User: What is the target, and where does the antibody sit on it?

Advisor: It is an EthD domain-containing protein from Actinomycetes, possibly one domain of a larger chain. The antibody Fv sits against a largely helical surface with adjoining loops and a strand. All structures and outcomes here are computed predictions, untested by experiment.

User: Here are the sequences, numbered sequentially along each chain.

Target: MSYKIVAFLAKREGLSMEDFVDYYENRHVPLVLGLPETPNSYVRNYIEPSGDDIEFDVISELRFDDEGAYKRWIAAMFAPNSGIPEDEDQFLDRRRTRSHVVRECPISSVQ

Starting design: VH: QVQLQESGPGLVKPSETLSLTCSISGVDITKYFWSWIRQSPGKGLEWIGYILSFIFTEYNPSLKSRLTISVDTSKNQFSLKITSVTAADTAVYYCASQGETEYQKIEYWGQGTPVTVSS VL: EIVLTQSPATLSVSPGGRASLSCRASQSSDVPVSWYQQKPGQAPRLVIYGDSNLATDISPRFSGSRSGTDFNLTISRMQSGDFAVYFCQQQTIESVTFGQGTKLEIK

What touches what?

Advisor: Heavy F33, L52, F56 and Y103 and light I93 cover the target's Y70, K71, I74, A75 and F78. Heavy T30 lies against target R94 and R95. Salt bridges join heavy D28, K31 and E58 to target R95, D89 and K71, respectively.

User: The first trial pairs heavy F56Y with heavy Q104Y. Keep, cut, or indifferent?

Advisor: Indifferent; predicted binding is flat, so the starting design remains the working design. In CDR-H2, tyrosine retains phenylalanine's contacts with target Y70 and I74 but leaves K71. Heavy 104, in CDR-H3, has no stable contact either way. Their separate effects cannot be read from this pair.

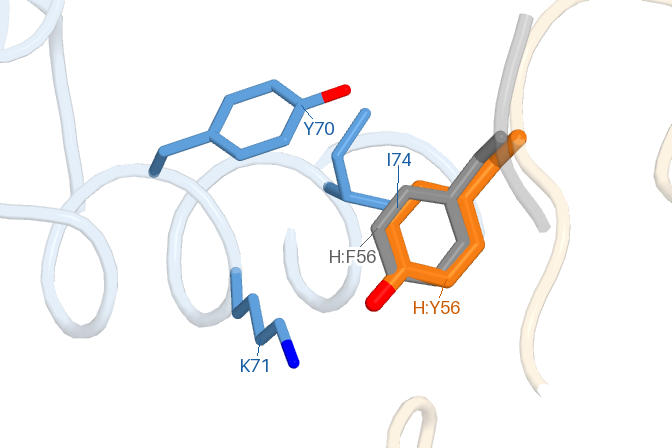
Heavy F56Y beside target Y70, K71 and I74, with the old side chain gray, the new one orange and target residues blue. Throughout, dashed lines are the polar contacts of just the one model drawn; the text counts only contacts that most of the models share.

User: Is binding enhanced by heavy L52Y?

Advisor: No, it is essentially unaltered in the prediction, and leucine stays. Both side chains rest against target F78 from CDR-H2. Tyrosine adds a hydrogen bond to target R94, but an exposed hydrogen bond may gain little over one to water.

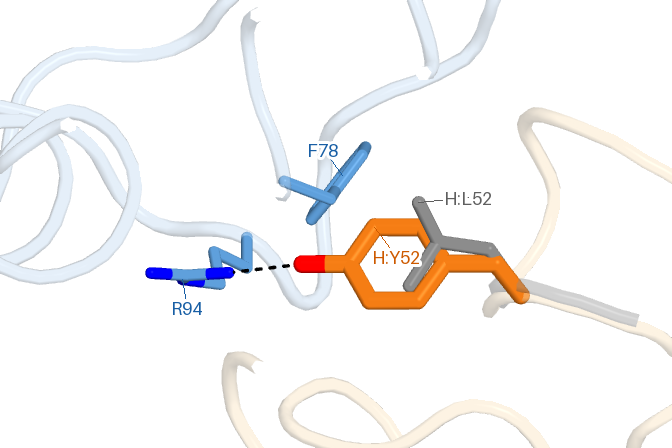
Heavy L52Y with target F78 and R94.

User: Should light I93N go into the affinity-maturation round?

Advisor: No; it is predicted to undermine binding severely. This CDR-L3 isoleucine lies against target K71, I74 and A75, whereas asparagine yields no reliable pose. A polar amide is probably a poor partner for that largely nonpolar helix face.

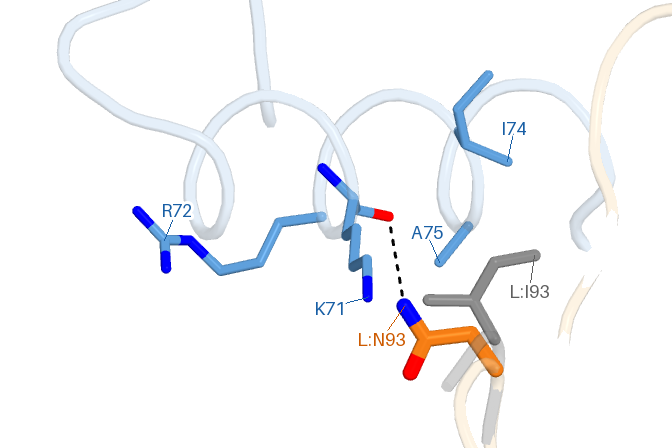
Light I93N with target K71, R72, I74 and A75.

User: Would heavy I29T with heavy I55W be a gain or a loss?

Advisor: A predicted gain, and both enter the working design. In CDR-H2, isoleucine touches target T97, while tryptophan spans I74, F78 and S99. Heavy 29, in CDR-H1, goes from no stable contact to grazing target R95. Heavy T101 also reaches target F78, although heavy F33 leaves it, heavy F54 leaves target R98 and light I93 leaves target K71. The broad indole covering hydrophobic surface is a plausible cause, but neither mutation is isolated.

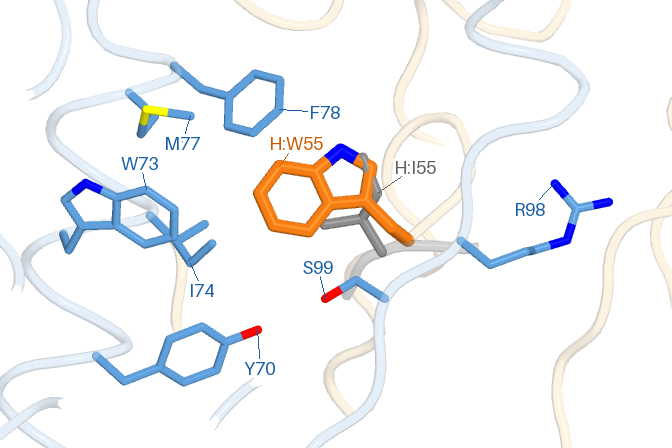
Heavy I55W amid target Y70, W73, I74, M77, F78, R98 and S99.

User: Give me a call on heavy L52I.

Advisor: Cut; computed binding worsens. Isoleucine still touches target F78, and heavy F33 and F54 pick up contacts, but heavy E100 loses target F78, P85 and its salt bridge to R94. Branching nearer the backbone may disturb how the neighboring loops settle.

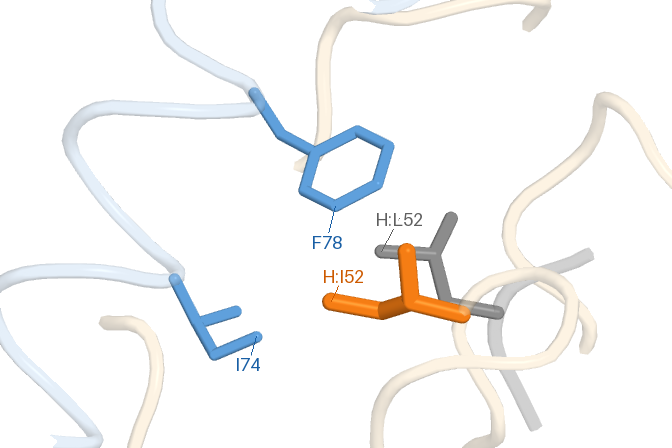
Heavy L52I with target I74 and F78.

User: Does heavy F56Y on its own enhance binding?

Advisor: Yes, the prediction improves, and it joins the working design. The ring again keeps target Y70 and I74 and leaves K71, while heavy W55 gains target T97. The hydroxyl may seat the two neighboring rings better. The flat result in the first trial could reflect heavy Q104Y or the different background.

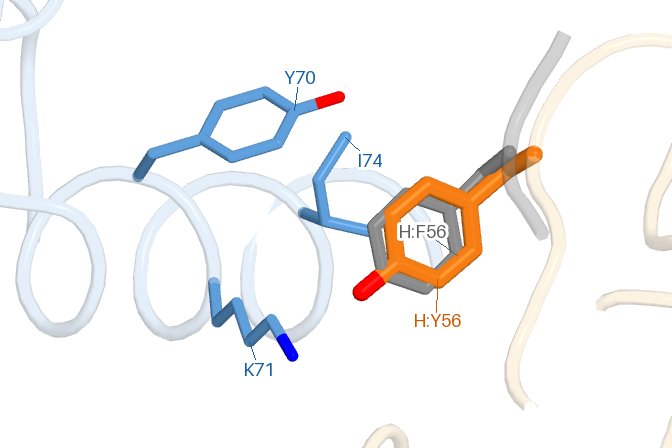
Heavy F56Y with target Y70, K71 and I74.

User: Should heavy Y56F with light S29T go forward into maturation?

Advisor: No; the pair seems to weaken predicted binding. Phenylalanine regains target K71, but heavy W55 loses target T97 and heavy T101 loses target A79, despite new contacts from heavy T30 and F54. Light 29, in CDR-L1, makes no lasting contact before or after, so undoing the tyrosine is the likelier cause.

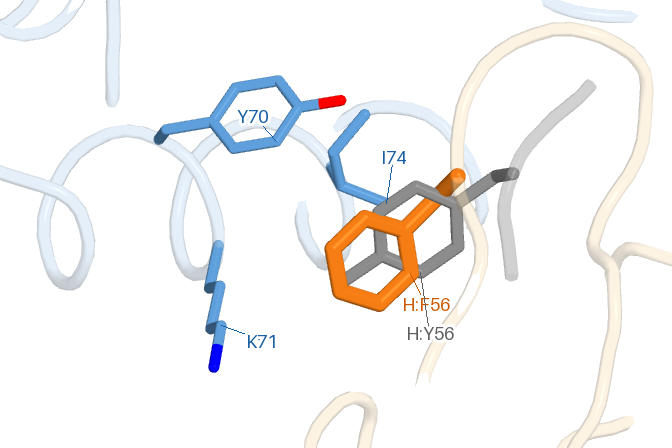
Heavy Y56F with target Y70, K71 and I74.

User: Heavy L52I together with heavy Y103K: gain or loss?

Advisor: A large predicted loss. In CDR-H3, tyrosine only brushes target A75 and F78; lysine lies against F78 and A79 and hydrogen-bonds to the F78 backbone. Heavy 52 keeps target F78, but heavy E100 and T101 come off it. Heavy L52I is already unfavorable alone, and the lysine may add to that by displacing its own loop.

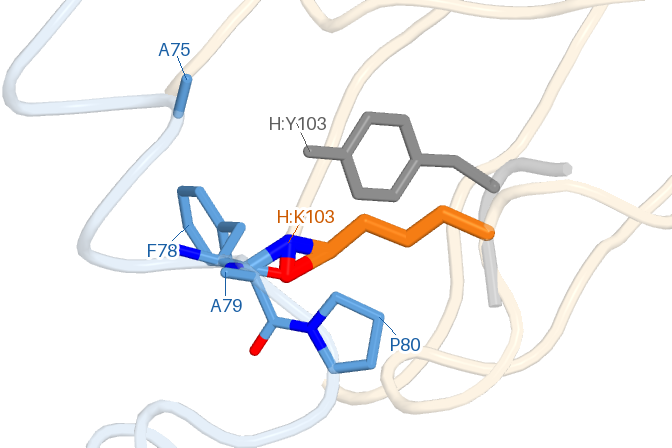
Heavy Y103K with target A75, F78, A79 and P80.

User: What is your call on heavy T30S?

Advisor: Cut; modelled binding worsens sharply. This CDR-H1 threonine touches target R94 and R95, while serine reaches only R94. Heavy E100 loses its salt bridge to target R94, and both it and heavy T101 leave target F78. The missing methyl group may help brace the arginines that the antibody leans on.

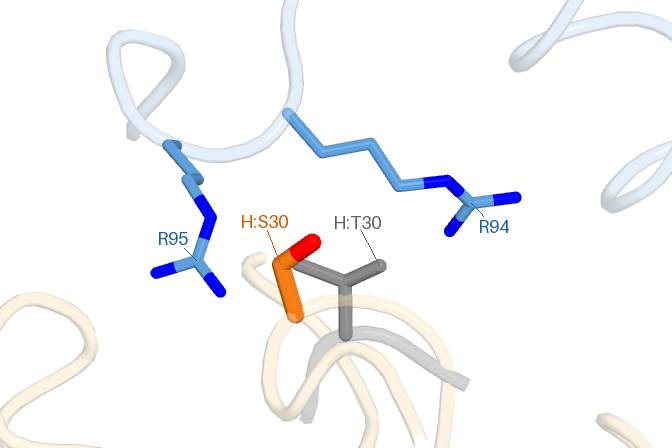
Heavy T30S with target R94 and R95.

User: Is binding enhanced by heavy T30F?

Advisor: No, it is predicted to be greatly diminished. Phenylalanine also keeps target R94 and loses R95. Heavy F54, W55 and T73 gain contacts, but heavy T101 leaves target F78 and A79. With smaller and larger side chains both faring badly, threonine's particular shape seems to matter.

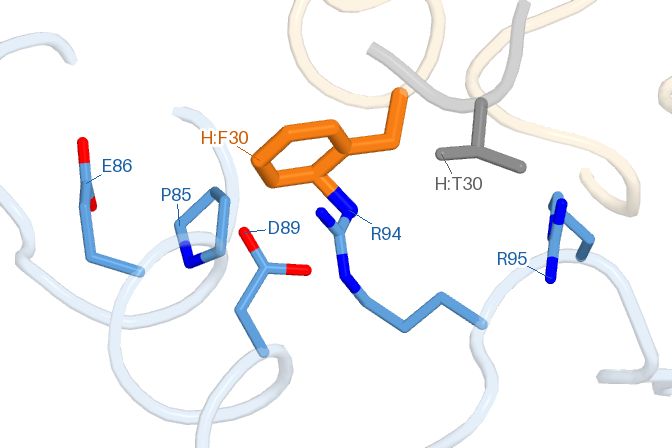
Heavy T30F with target P85, E86, D89, R94 and R95.

User: Does heavy Y56F with light I93L belong in the maturation round?

Advisor: No; binding is expected to suffer. Phenylalanine again picks up target K71 while heavy W55 loses target T97. At light 93, leucine keeps target I74 but trades A75 for K71. Losing the tyrosine could explain the decline, so leucine's own effect is unclear.

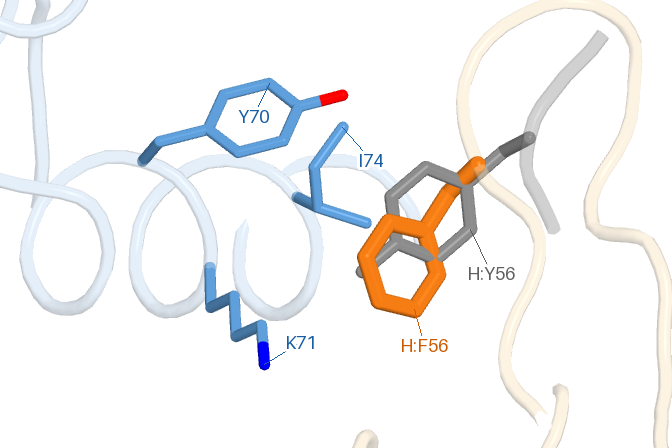
Heavy Y56F next to target Y70, K71 and I74.

User: Would heavy F54N be a gain or a loss?

Advisor: A gain in predicted binding, so the working design takes it. Neither residue at this CDR-H2 position holds a stable target contact, and the one new feature, heavy K31 approaching the like-charged target R94, should be unfavorable. The contacts do not explain this result. Asparagine may simply suit the loop better than an unengaged hydrophobic ring.

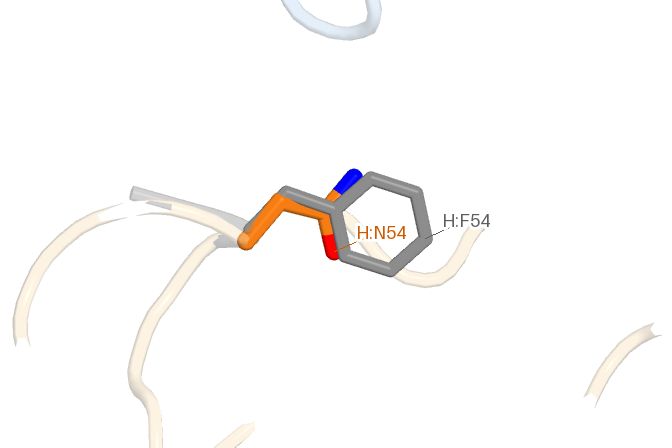
Heavy F54N, with no target residue near enough to draw.

User: Keep, cut, or indifferent on heavy L52S?

Advisor: Cut; predicted binding drops. Serine still touches target F78, and heavy F33 and N54 come into contact with it, but heavy S53 leaves it and heavy W55 loses both target I74 and F78. Leucine's bulk probably supports the arrangement that holds tryptophan on the hydrophobic patch.

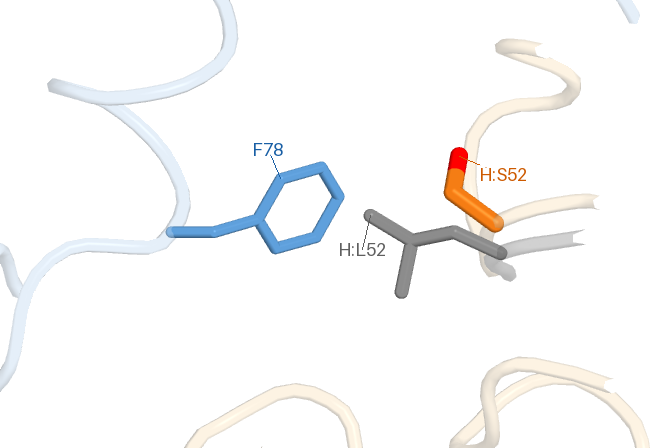
Heavy L52S with target F78.

User: Is binding enhanced by heavy T30L with heavy Y56F?

Advisor: No, it is diminished in the model. Leucine keeps target R94 but not R95, while phenylalanine retains target Y70 and I74. Heavy D28 gains a salt bridge to target R95, yet heavy S53 loses target F78 and its hydrogen bond to R94, and heavy T101 loses target A79. Either mutation could be responsible.

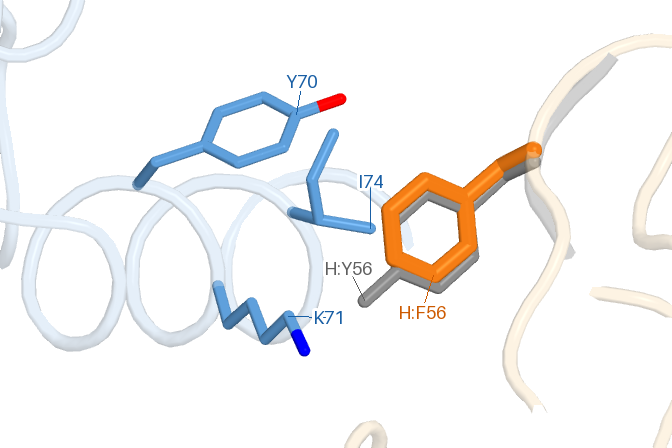
Heavy Y56F shown with target Y70, K71 and I74.

User: Should light I93V go into affinity maturation?

Advisor: Optional; predicted binding seems unaffected, and the working design keeps isoleucine. Valine touches the same target residues, I74 and A75. A shorter branched hydrocarbon apparently covers this spot adequately.

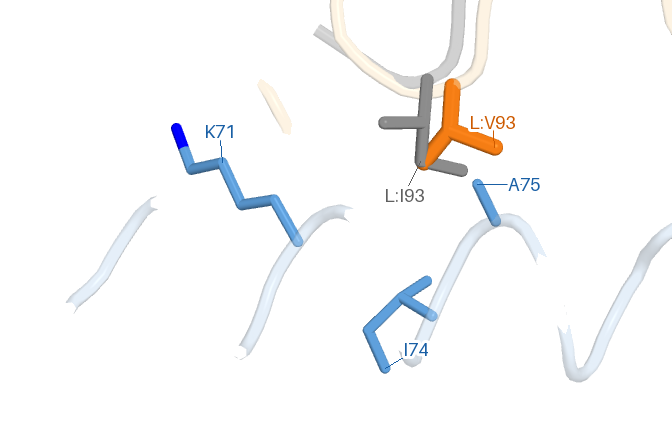
Light I93V with target K71, I74 and A75.

User: Is heavy Y56K a gain or a loss?

Advisor: A large predicted loss. Tyrosine lies against target Y70 and I74, but with lysine the complex has no trustworthy pose. Removing the ring and placing a positive charge near target K71 could both contribute.

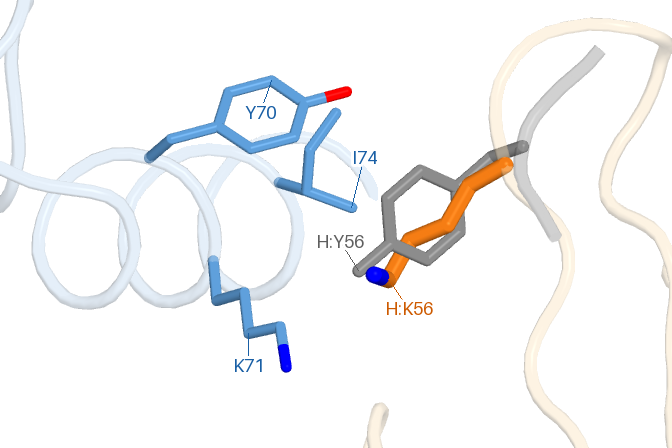
Heavy Y56K with target Y70, K71 and I74.

User: And your call on heavy T101V?

Advisor: Cut; computed binding worsens greatly. This CDR-H3 threonine sits against target F78 and A79, whereas valine merely skims P80. Heavy T30 and T73 gain hydrogen bonds to target R94 and R95, respectively, without rescuing it. The two side chains are similar in shape, so the hydroxyl may help position the loop.

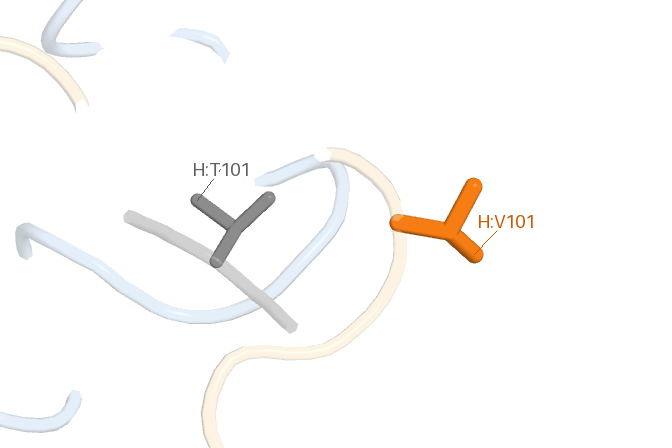
Heavy T101V, with the earlier binder overlaid on the new pose and no target residue near enough to draw.

User: Which design comes out best overall?

Advisor: The one carrying heavy I29T, F54N, I55W and F56Y, with the light chain unchanged. It is predicted to bind far better than the starting design, and its modelled interface is confident.

Final design: VH: QVQLQESGPGLVKPSETLSLTCSISGVDTTKYFWSWIRQSPGKGLEWIGYILSNWYTEYNPSLKSRLTISVDTSKNQFSLKITSVTAADTAVYYCASQGETEYQKIEYWGQGTPVTVSS VL: EIVLTQSPATLSVSPGGRASLSCRASQSSDVPVSWYQQKPGQAPRLVIYGDSNLATDISPRFSGSRSGTDFNLTISRMQSGDFAVYFCQQQTIESVTFGQGTKLEIK

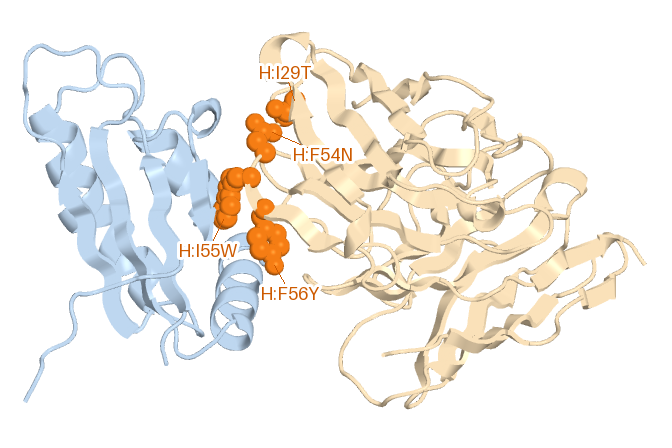
The whole final complex, with the target pale blue, the binder pale orange and side chains that differ from the start as orange spheres.

User: What does this target want from a binder?

Advisor: The predictions favor broad coverage of its hydrophobic patch at Y70, I74, A75 and F78. That means tryptophan at heavy 55, though it arrives alongside heavy I29T, and tyrosine at heavy 56. Heavy 52 suits leucine, with tyrosine tolerated on the starting design, and light 93 suits isoleucine or valine. Threonine is favored at heavy 30, against target R94 and R95, and at heavy 101, against target F78 and A79. Heavy 54 does better with asparagine than phenylalanine.

Complementary charges surround the patch: heavy E100 pairs with target R94, heavy K31 with target D89, and heavy E58 and light E94 with target K71. None of these is varied directly.

The predictions argue against lysine at heavy 56, asparagine at light 93, isoleucine or serine at heavy 52, and replacing the threonines at heavy 30 and 101. They also favor caution with mutations that add contacts while pulling heavy W55, E100 or T101 away from target F78.